How can a small helical protein grip a surface where exposed aromatic rings lie among flexible, polar loops? Rings offer area to bury, but every polar group covered along with them gives up water and needs a new partner. That is the problem at this site on a CDC48-subfamily AAA ATPase from Nitrososphaera. Every structure and outcome here is a computer prediction, and no binding has been measured.

Target sequence: MSENRISRRVVESYGRNKEQKLAFLEDSDIQLLGLNQQQQDCLVITGKRKASAWAYSMRYSNNSSQNGIGLDAAMRNIADVSIGDTVVIEKVTPLAGERVILKPVEEIIPGISARVMEYVPFAIKDNPLAVGERIWYSFDGTTFVFDVADVQPKNASAIVVSKNTKFAVG

Starting binder, a 75-residue minibinder: MSEEEIEELKKEIRAVLKAIKEDGIPLNRAYVLIQNFLYEKAEEYGVSYEEVRNILKEVLEEDSEFAQYREDWKN

Computed backbone of the complex, before any changes:
């Protein structure tokens, strides 16, 4: 029988592509979690903060660790973890994202907020997103930080952001 | 990069492409994985992404086995 949740040590992933949310697992863990790499199965990863990522075999990457999860620096920042920390990993089949409600960590002038919302969906398009995840977006020398407060469809463990996904500040 | 490093990188690229192909990963996701791998190798060898990308393009032109990936990387 497959398991839906496991705990694994965070190991180094050598990638630095900040636009793509990837997590790498040993093939035995791919099988254990019942992940189908030909379908859009993803992980919800719980460190100090929640993250989400597309799960793939370590064979597609330069990772070599056993019983670990390969997360690059961007993914470690999202989950608020360091190499060697343990995270809880859950297989999720994400739903097509209809709506995302973001809460700024610090107050933003409303006119600037509207402009940022035009670009944030583009920056995370085709990636999973989960409630409780944090988003950093840099614009004109300023970094804006948002928490994902809510998503639709309601109660989705994760959604996939697309051109049809509506973003709002709550 | 030295000639020896280029040949080793080509071997590594072929191994990753073969794994992706054998596992039936759709082209749009294969692009993401290959791109990530190129960033990993650029970091490892201390060279630009563009330099590693050009070596990938050489592999794709040399090996008909990977012809399905050529379109996404031709520019």
């Amino acid at each position: 029988m497959s398991e839906n949740r496991i705990s694994r040590r965070v190991v180094e992933s050598y990638g630095r592509n900040k636009e793509q949310k990837l997590a790498f697992l040993e093939d035995s863990d791919i099988q254990l979690l019942g992940l189908n790499q030909q379908q859009q199965d993803c992980l919800v990863i719980t460190g100090k903060r929640k993250a989400s990522a597309w799960a793939y075999s370590m064979r597609y990457s330069n990772n070599s660790s056993q019983n670990g999860i390969g997360l690059d620096a961007a993914m470690r920042n999202i989950a608020d973890v360091s190499i060697g920390d343990t995270v809880v990993i859950e297989k999720v089949t994400p739903l097509a994202g209809e709506r995302v409600i973001l809460k700024p960590v610090e107050e933003i002038i409303p006119g600037i907020s509207a402009r940022v919302m035009e670009y944030v969906p583009f920056a995370i398009k085709d990636n999973p997103l989960a409630v409780g995840e944090r988003i950093w977006y840099s614009f004109d020398g300023t970094t804006f930080v948002f928490d994902v407060a809510d998503v639709q469809p309601k109660n989705a463990s994760a959604i996939v952001v697309s051109k049809n996904t509506k973003f709002a500040v709550g | 990069m030295s000639e020896e490093e280029i040949e080793e990188l080509k071997k590594e690229i072929r191994a990753v492409l073969k794994a992706i192909k054998e596992d039936g990963i759709p082209l749009n996701r294969a692009y993401v994985l290959i791109q990530n791998f190129l960033y990993e190798k650029a970091e490892e060898y201390g060279v630009s992404y563009e330099e590693v990308r050009n070596i990938l393009k050489e592999v794709l032109e040399e090996d008909s086995e990977f012809a399905q990936y050529r379109e996404d990387w031709k520019n």

The binder's first helix and following loop gather around the target's Tyr60. Its second helix crosses the target's Tyr56, Leu22 and Phe24, then reaches loops bearing Tyr14, Ser61 and Asn62. Each round mutates the best design so far, called the parent.

## Round 1: Positions 25, 35 and 44

What happens when we change the binder's isoleucine 25 to leucine, glutamine 35 to glutamate and glutamate 44 to lysine? The variant ranks lower, so the parent stays. Leu25 keeps the target's Tyr60 but misses Gln37, while hydrogen bonds from position 35 to the target's Asn17 and from 44 to Asn62 disappear. Any of these losses could contribute.

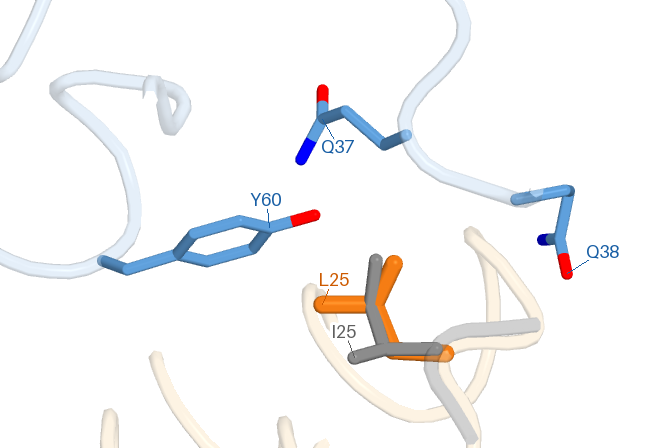
Isoleucine 25 to leucine near target Gln37, Gln38 and Tyr60, with the old side chain gray, the new one orange and target residues blue. Throughout, dashed lines are the polar contacts of just the one model drawn; the text goes by what most predictions agree on, which may be fewer bonds.

## Round 2: Positions 29, 39 and 44

How about arginine 29 to threonine, tyrosine 39 to arginine and glutamate 44 to lysine? This design is inferior by the score. Threonine still touches the target's Tyr56 but lacks arginine's reach to Gln40 and the Gln38 backbone. Lys44 again loses Asn62. A new salt bridge from Arg39 to the target's Glu19 apparently cannot compensate.

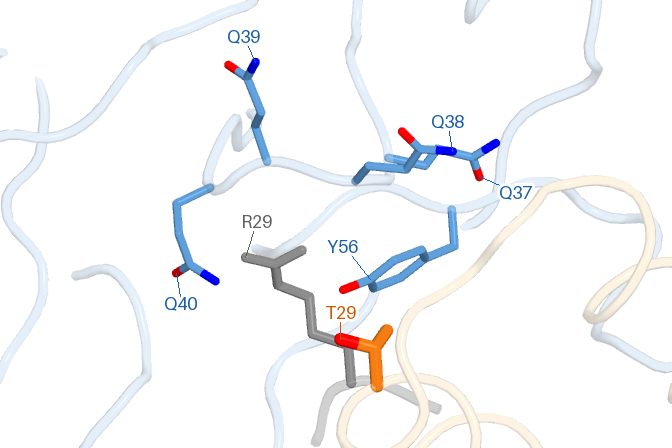
Arginine 29 to threonine, with target Gln37 through Gln40 and Tyr56.

## Round 3: Positions 23, 29 and 39

What follows from aspartate 23 to glutamate, arginine 29 to aspartate and tyrosine 39 to arginine? The design ranks far lower, and no reliable binding arrangement emerges. In the parent, Asp23 ends the first helix, pairing with the target's Arg59 and hydrogen bonding to Tyr60. A longer acid may fit poorly there, and Asp29 cannot donate arginine's hydrogen bond.

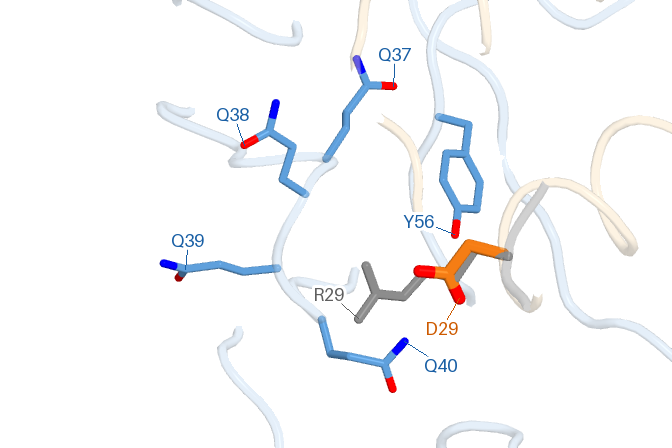
Arginine 29 to aspartate, laid onto the parent's pose near target Gln37 through Gln40 and Tyr56.

## Round 4: Positions 19 and 36

Where do alanine 19 to arginine and asparagine 36 to histidine take us? To a much lower rank. His36 keeps asparagine's packing against the target's Leu22 and Phe24. Arg19 hydrogen bonds to the backbone of the target's Arg59 but puts positive charge beside positive charge, making repulsion a plausible culprit.

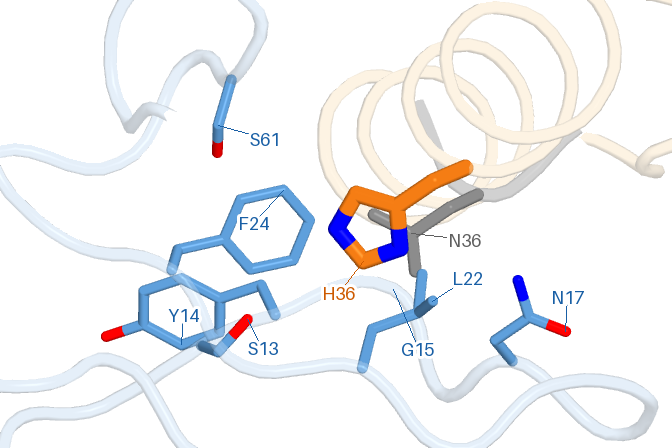
Asparagine 36 to histidine among target residues including Leu22, Phe24 and Ser61.

## Round 5: Positions 23, 29 and 40

What would you expect from aspartate 23 to glutamate, arginine 29 to leucine and glutamate 40 to alanine? By the score, the variant is far inferior. Its placement is too uncertain to read contacts from. The parent's Glu40 hydrogen bonds to the target's Ser61 and the Asn62 backbone, which a methyl group cannot do, but the other mutations also disturb polar anchors.

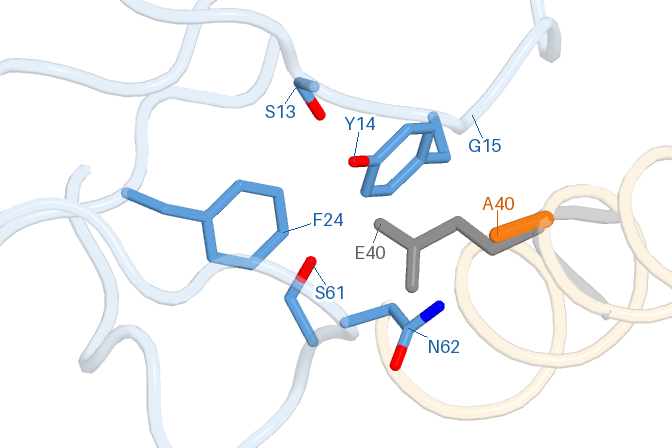
Glutamate 40 to alanine, overlaid on the parent's pose near target Tyr14, Ser61 and Asn62.

## Round 6: Positions 31 and 43

And tyrosine 31 to lysine with glutamate 43 to histidine? This pair ranks higher and becomes the parent. Position 31 has no lasting target contact either way. Glu43 only grazed the target's Tyr14 and Arg16, whereas His43 settles against Tyr14, as flat rings often do. The binder's Tyr39 also gains Arg16, and Glu40 bonds to Ser13. Ring packing may explain the gain, though neither mutation is tested alone.

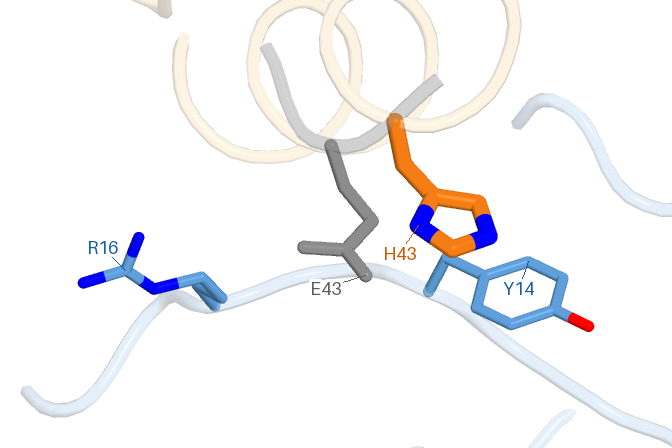
Glutamate 43 to histidine beside target Tyr14 and Arg16.

## Round 7: Positions 33, 40 and 43

How does the new parent take leucine 33 to aspartate, glutamate 40 to lysine and histidine 43 to valine? The result ranks far lower, with no dependable pose. Leu33 lay against the target's Phe24, Tyr56 and Tyr60, where burying a charge is probably costly. Lysine also cannot accept Glu40's hydrogen bonds, and valine removes the ring beside the target's Tyr14.

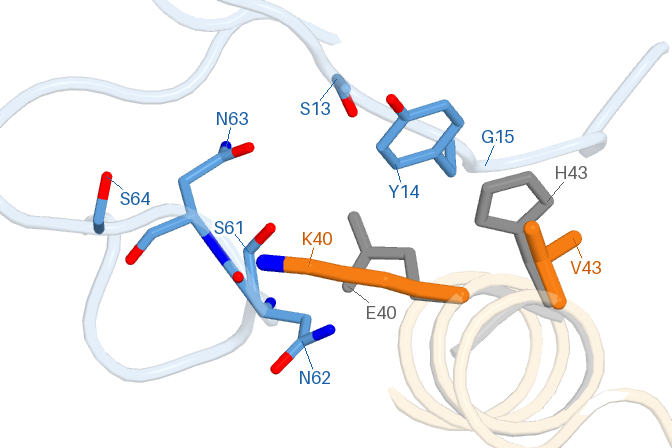
Glutamate 40 to lysine and histidine 43 to valine, placed on the parent's pose near target Tyr14, Ser61 and Asn62.

## Round 8: Positions 20, 39 and 40

What comes of isoleucine 20 to tryptophan, tyrosine 39 to glutamate and glutamate 40 to leucine? A design far inferior by the score. Trp20 still meets the target's Tyr60, and Glu39 gains a hydrogen bond to the Arg16 backbone. Leu40, however, covers the target's Tyr14 and Ser61 without glutamate's hydrogen bonds, suggesting that packing alone is insufficient there.

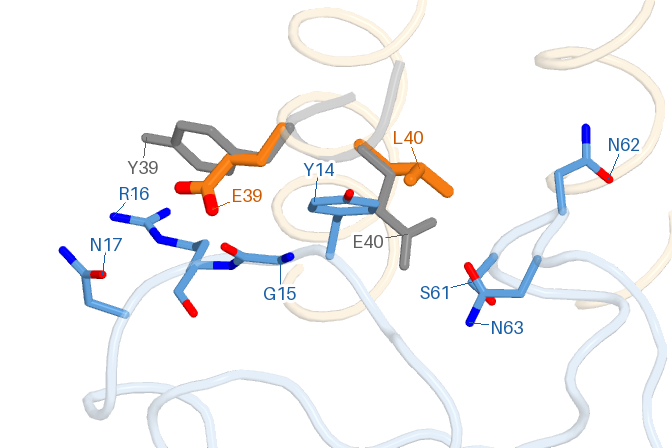
Glutamate 40 to leucine and tyrosine 39 to glutamate, with target Tyr14, Arg16, Ser61 and Asn62.

## Round 9: Positions 33, 41 and 52

How do leucine 33 to alanine, lysine 41 to glutamate and valine 52 to isoleucine fare? They are superior by the score, and all carry forward. Ala33 gives up the target's Phe24 but keeps Tyr56 and Tyr60. Glu41 bonds to the target's Asn62 as lysine did, and position 52, in the third helix, stays off the interface.

Nearby, the binder's Arg29 trades its bond to the Gln38 backbone for bonds to Ala55 and Tyr56, while the binder's Gly24 picks up Gln38. Perhaps the smaller alanine lets the helix reseat, though the credit belongs to the set.

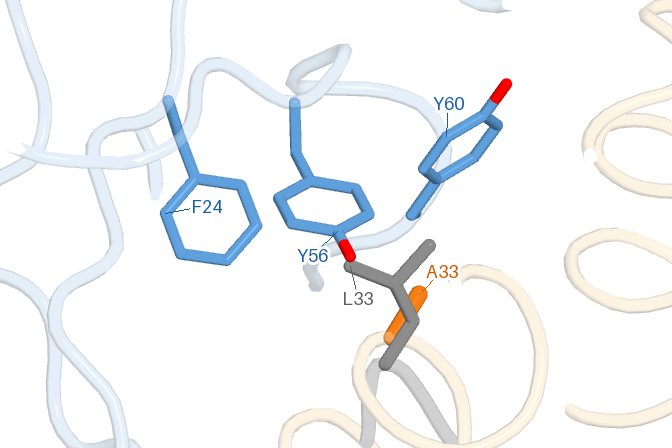
Leucine 33 to alanine beside target Phe24, Tyr56 and Tyr60.

## Round 10: Positions 29 and 37

What about arginine 29 to glutamate with phenylalanine 37 to tyrosine? The rank falls sharply. Tyr37 retains the packing on the target's Ser61 and Asn62. Glu29 stays against Tyr56 but loses the bonds to the Gln37 and Ala55 backbones, probably because carbonyl oxygens need a donor. The binder's Glu41 and Glu44 also lose their bonds to Asn62.

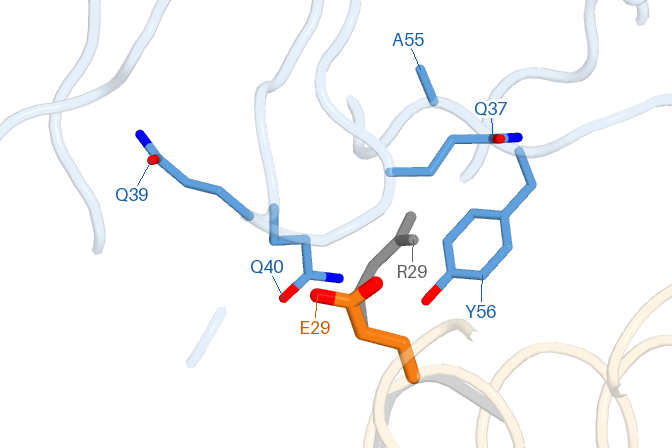
Arginine 29 to glutamate, with target Gln37, Ala55 and Tyr56.

## Round 11: Positions 25 and 43

Does anything shift with isoleucine 25 to methionine and histidine 43 to lysine? The score is about level, and the parent remains. Met25 exchanges the target's Gln37 for Tyr56 while keeping Tyr60, and Lys43 still lies against Tyr14, so a ring seems optional there. New bonds from the binder's Arg29 may offset those lost at the target's Gln38 and Asn62.

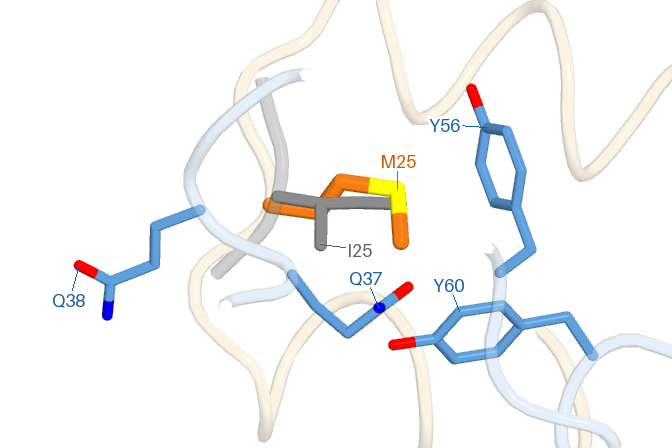
Isoleucine 25 to methionine near target Gln37, Gln38, Tyr56 and Tyr60.

## Round 12: Positions 16, 26 and 41

What do valine 16 to methionine, proline 26 to alanine and glutamate 41 to alanine do? They leave the rank essentially unchanged and are not kept. Met16 touches the target's Tyr60 as valine did. Ala26 lets go of the target's Gln38, and Ala41 hardly reaches Asn62, which suggests that those contacts are dispensable.

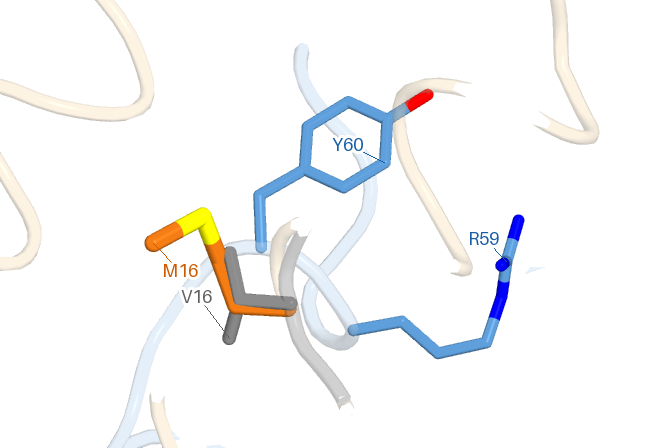
Valine 16 to methionine beside target Arg59 and Tyr60.

## Round 13: Positions 25 and 41

How would you rank isoleucine 25 to serine with glutamate 41 to lysine? It comes out far lower, without a trustworthy pose. Earlier parents carried Lys41, so suspicion falls on serine, which is small and polar where isoleucine covered the target's Gln37 and Tyr60.

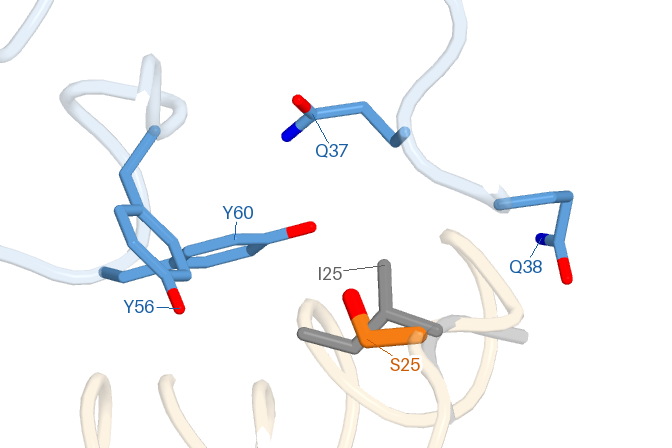
Isoleucine 25 to serine, superimposed on the parent's pose near target Gln37, Gln38, Tyr56 and Tyr60.

## Round 14: Positions 23 and 40

What if we combine aspartate 23 to glutamate with glutamate 40 to lysine? The score marks this as far inferior. Glu23 keeps the hydrogen bond to the target's Tyr60 but loses the Arg59 salt bridge and the Gln38 bond, so matching charge is apparently not enough. Lys40 rests on the target's Ser61 and Asn62 without hydrogen bonding to either.

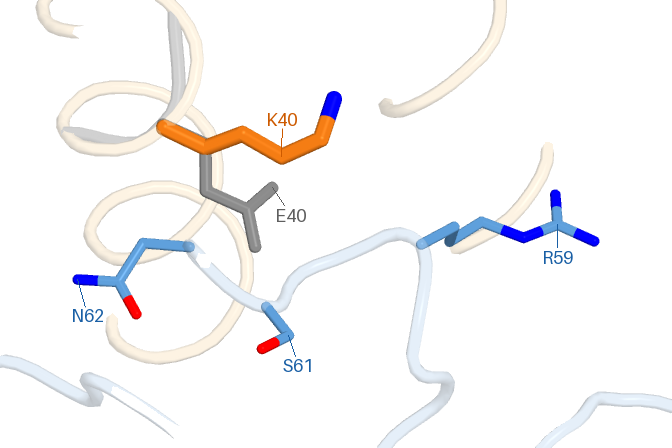
Glutamate 40 to lysine near target Arg59, Ser61 and Asn62, with the parent laid onto the new pose.

## Round 15: Positions 19 and 40

And alanine 19 to glutamate with glutamate 40 to leucine? The variant ranks much lower and finds no convincing placement. An acid near the target's Arg59 sounds attractive, but Ala19 sits against Arg59 and Tyr60, perhaps with little room to spare. Leucine again removes Glu40's carboxylate, which could itself explain the drop.

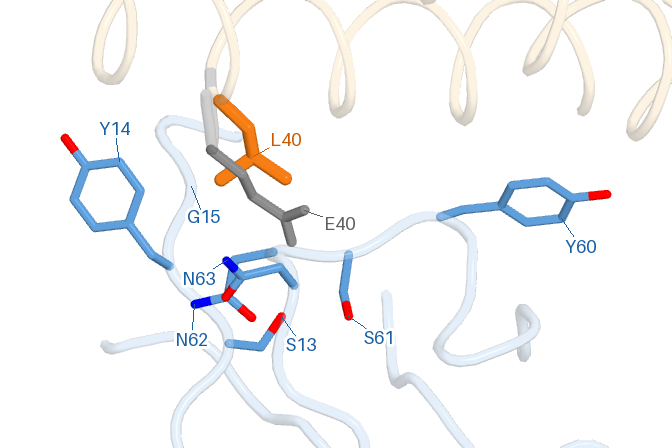
Glutamate 40 to leucine near target Tyr14, Tyr60, Ser61 and Asn62.

## What the target asks for

The best design is the round 9 variant, which ranks above the start and has a confidently predicted interface. It carries Lys31, Ala33, Glu41, His43 and Ile52.

Final sequence: MSEEEIEELKKEIRAVLKAIKEDGIPLNRAKVAIQNFLYEEAHEYGVSYEEIRNILKEVLEEDSEFAQYREDWKN

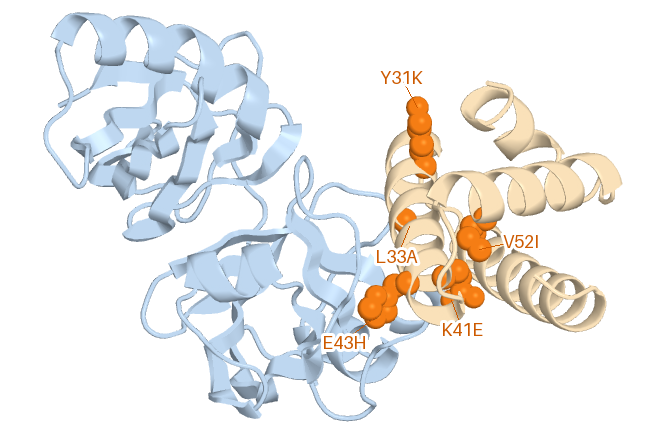
The final complex, with the target pale blue, the binder pale orange and side chains that differ from the start as orange spheres.

The predictions favor nonpolar cover around the target's Tyr60 and Tyr56: binder Val16 and Ile20, isoleucine or methionine at 25, and small alanines at 19 and 33. Around this they favor precisely placed polar groups, with Asp23 meeting the target's Arg59 and Tyr60, Arg29 donating to backbone carbonyls, and Glu40 bonding to Ser61 and Asn62. Histidine or lysine at 43 can lie against the target's Tyr14, and binder positions 26 and 41 appear forgiving.

Since mutations always came in groups, each warning is an inference. The predictions argue against long charged side chains at 19, an acid at 33, a small polar residue at 25, and replacing Asp23, Arg29 or Glu40, even with a residue of the same charge in the case of Asp23.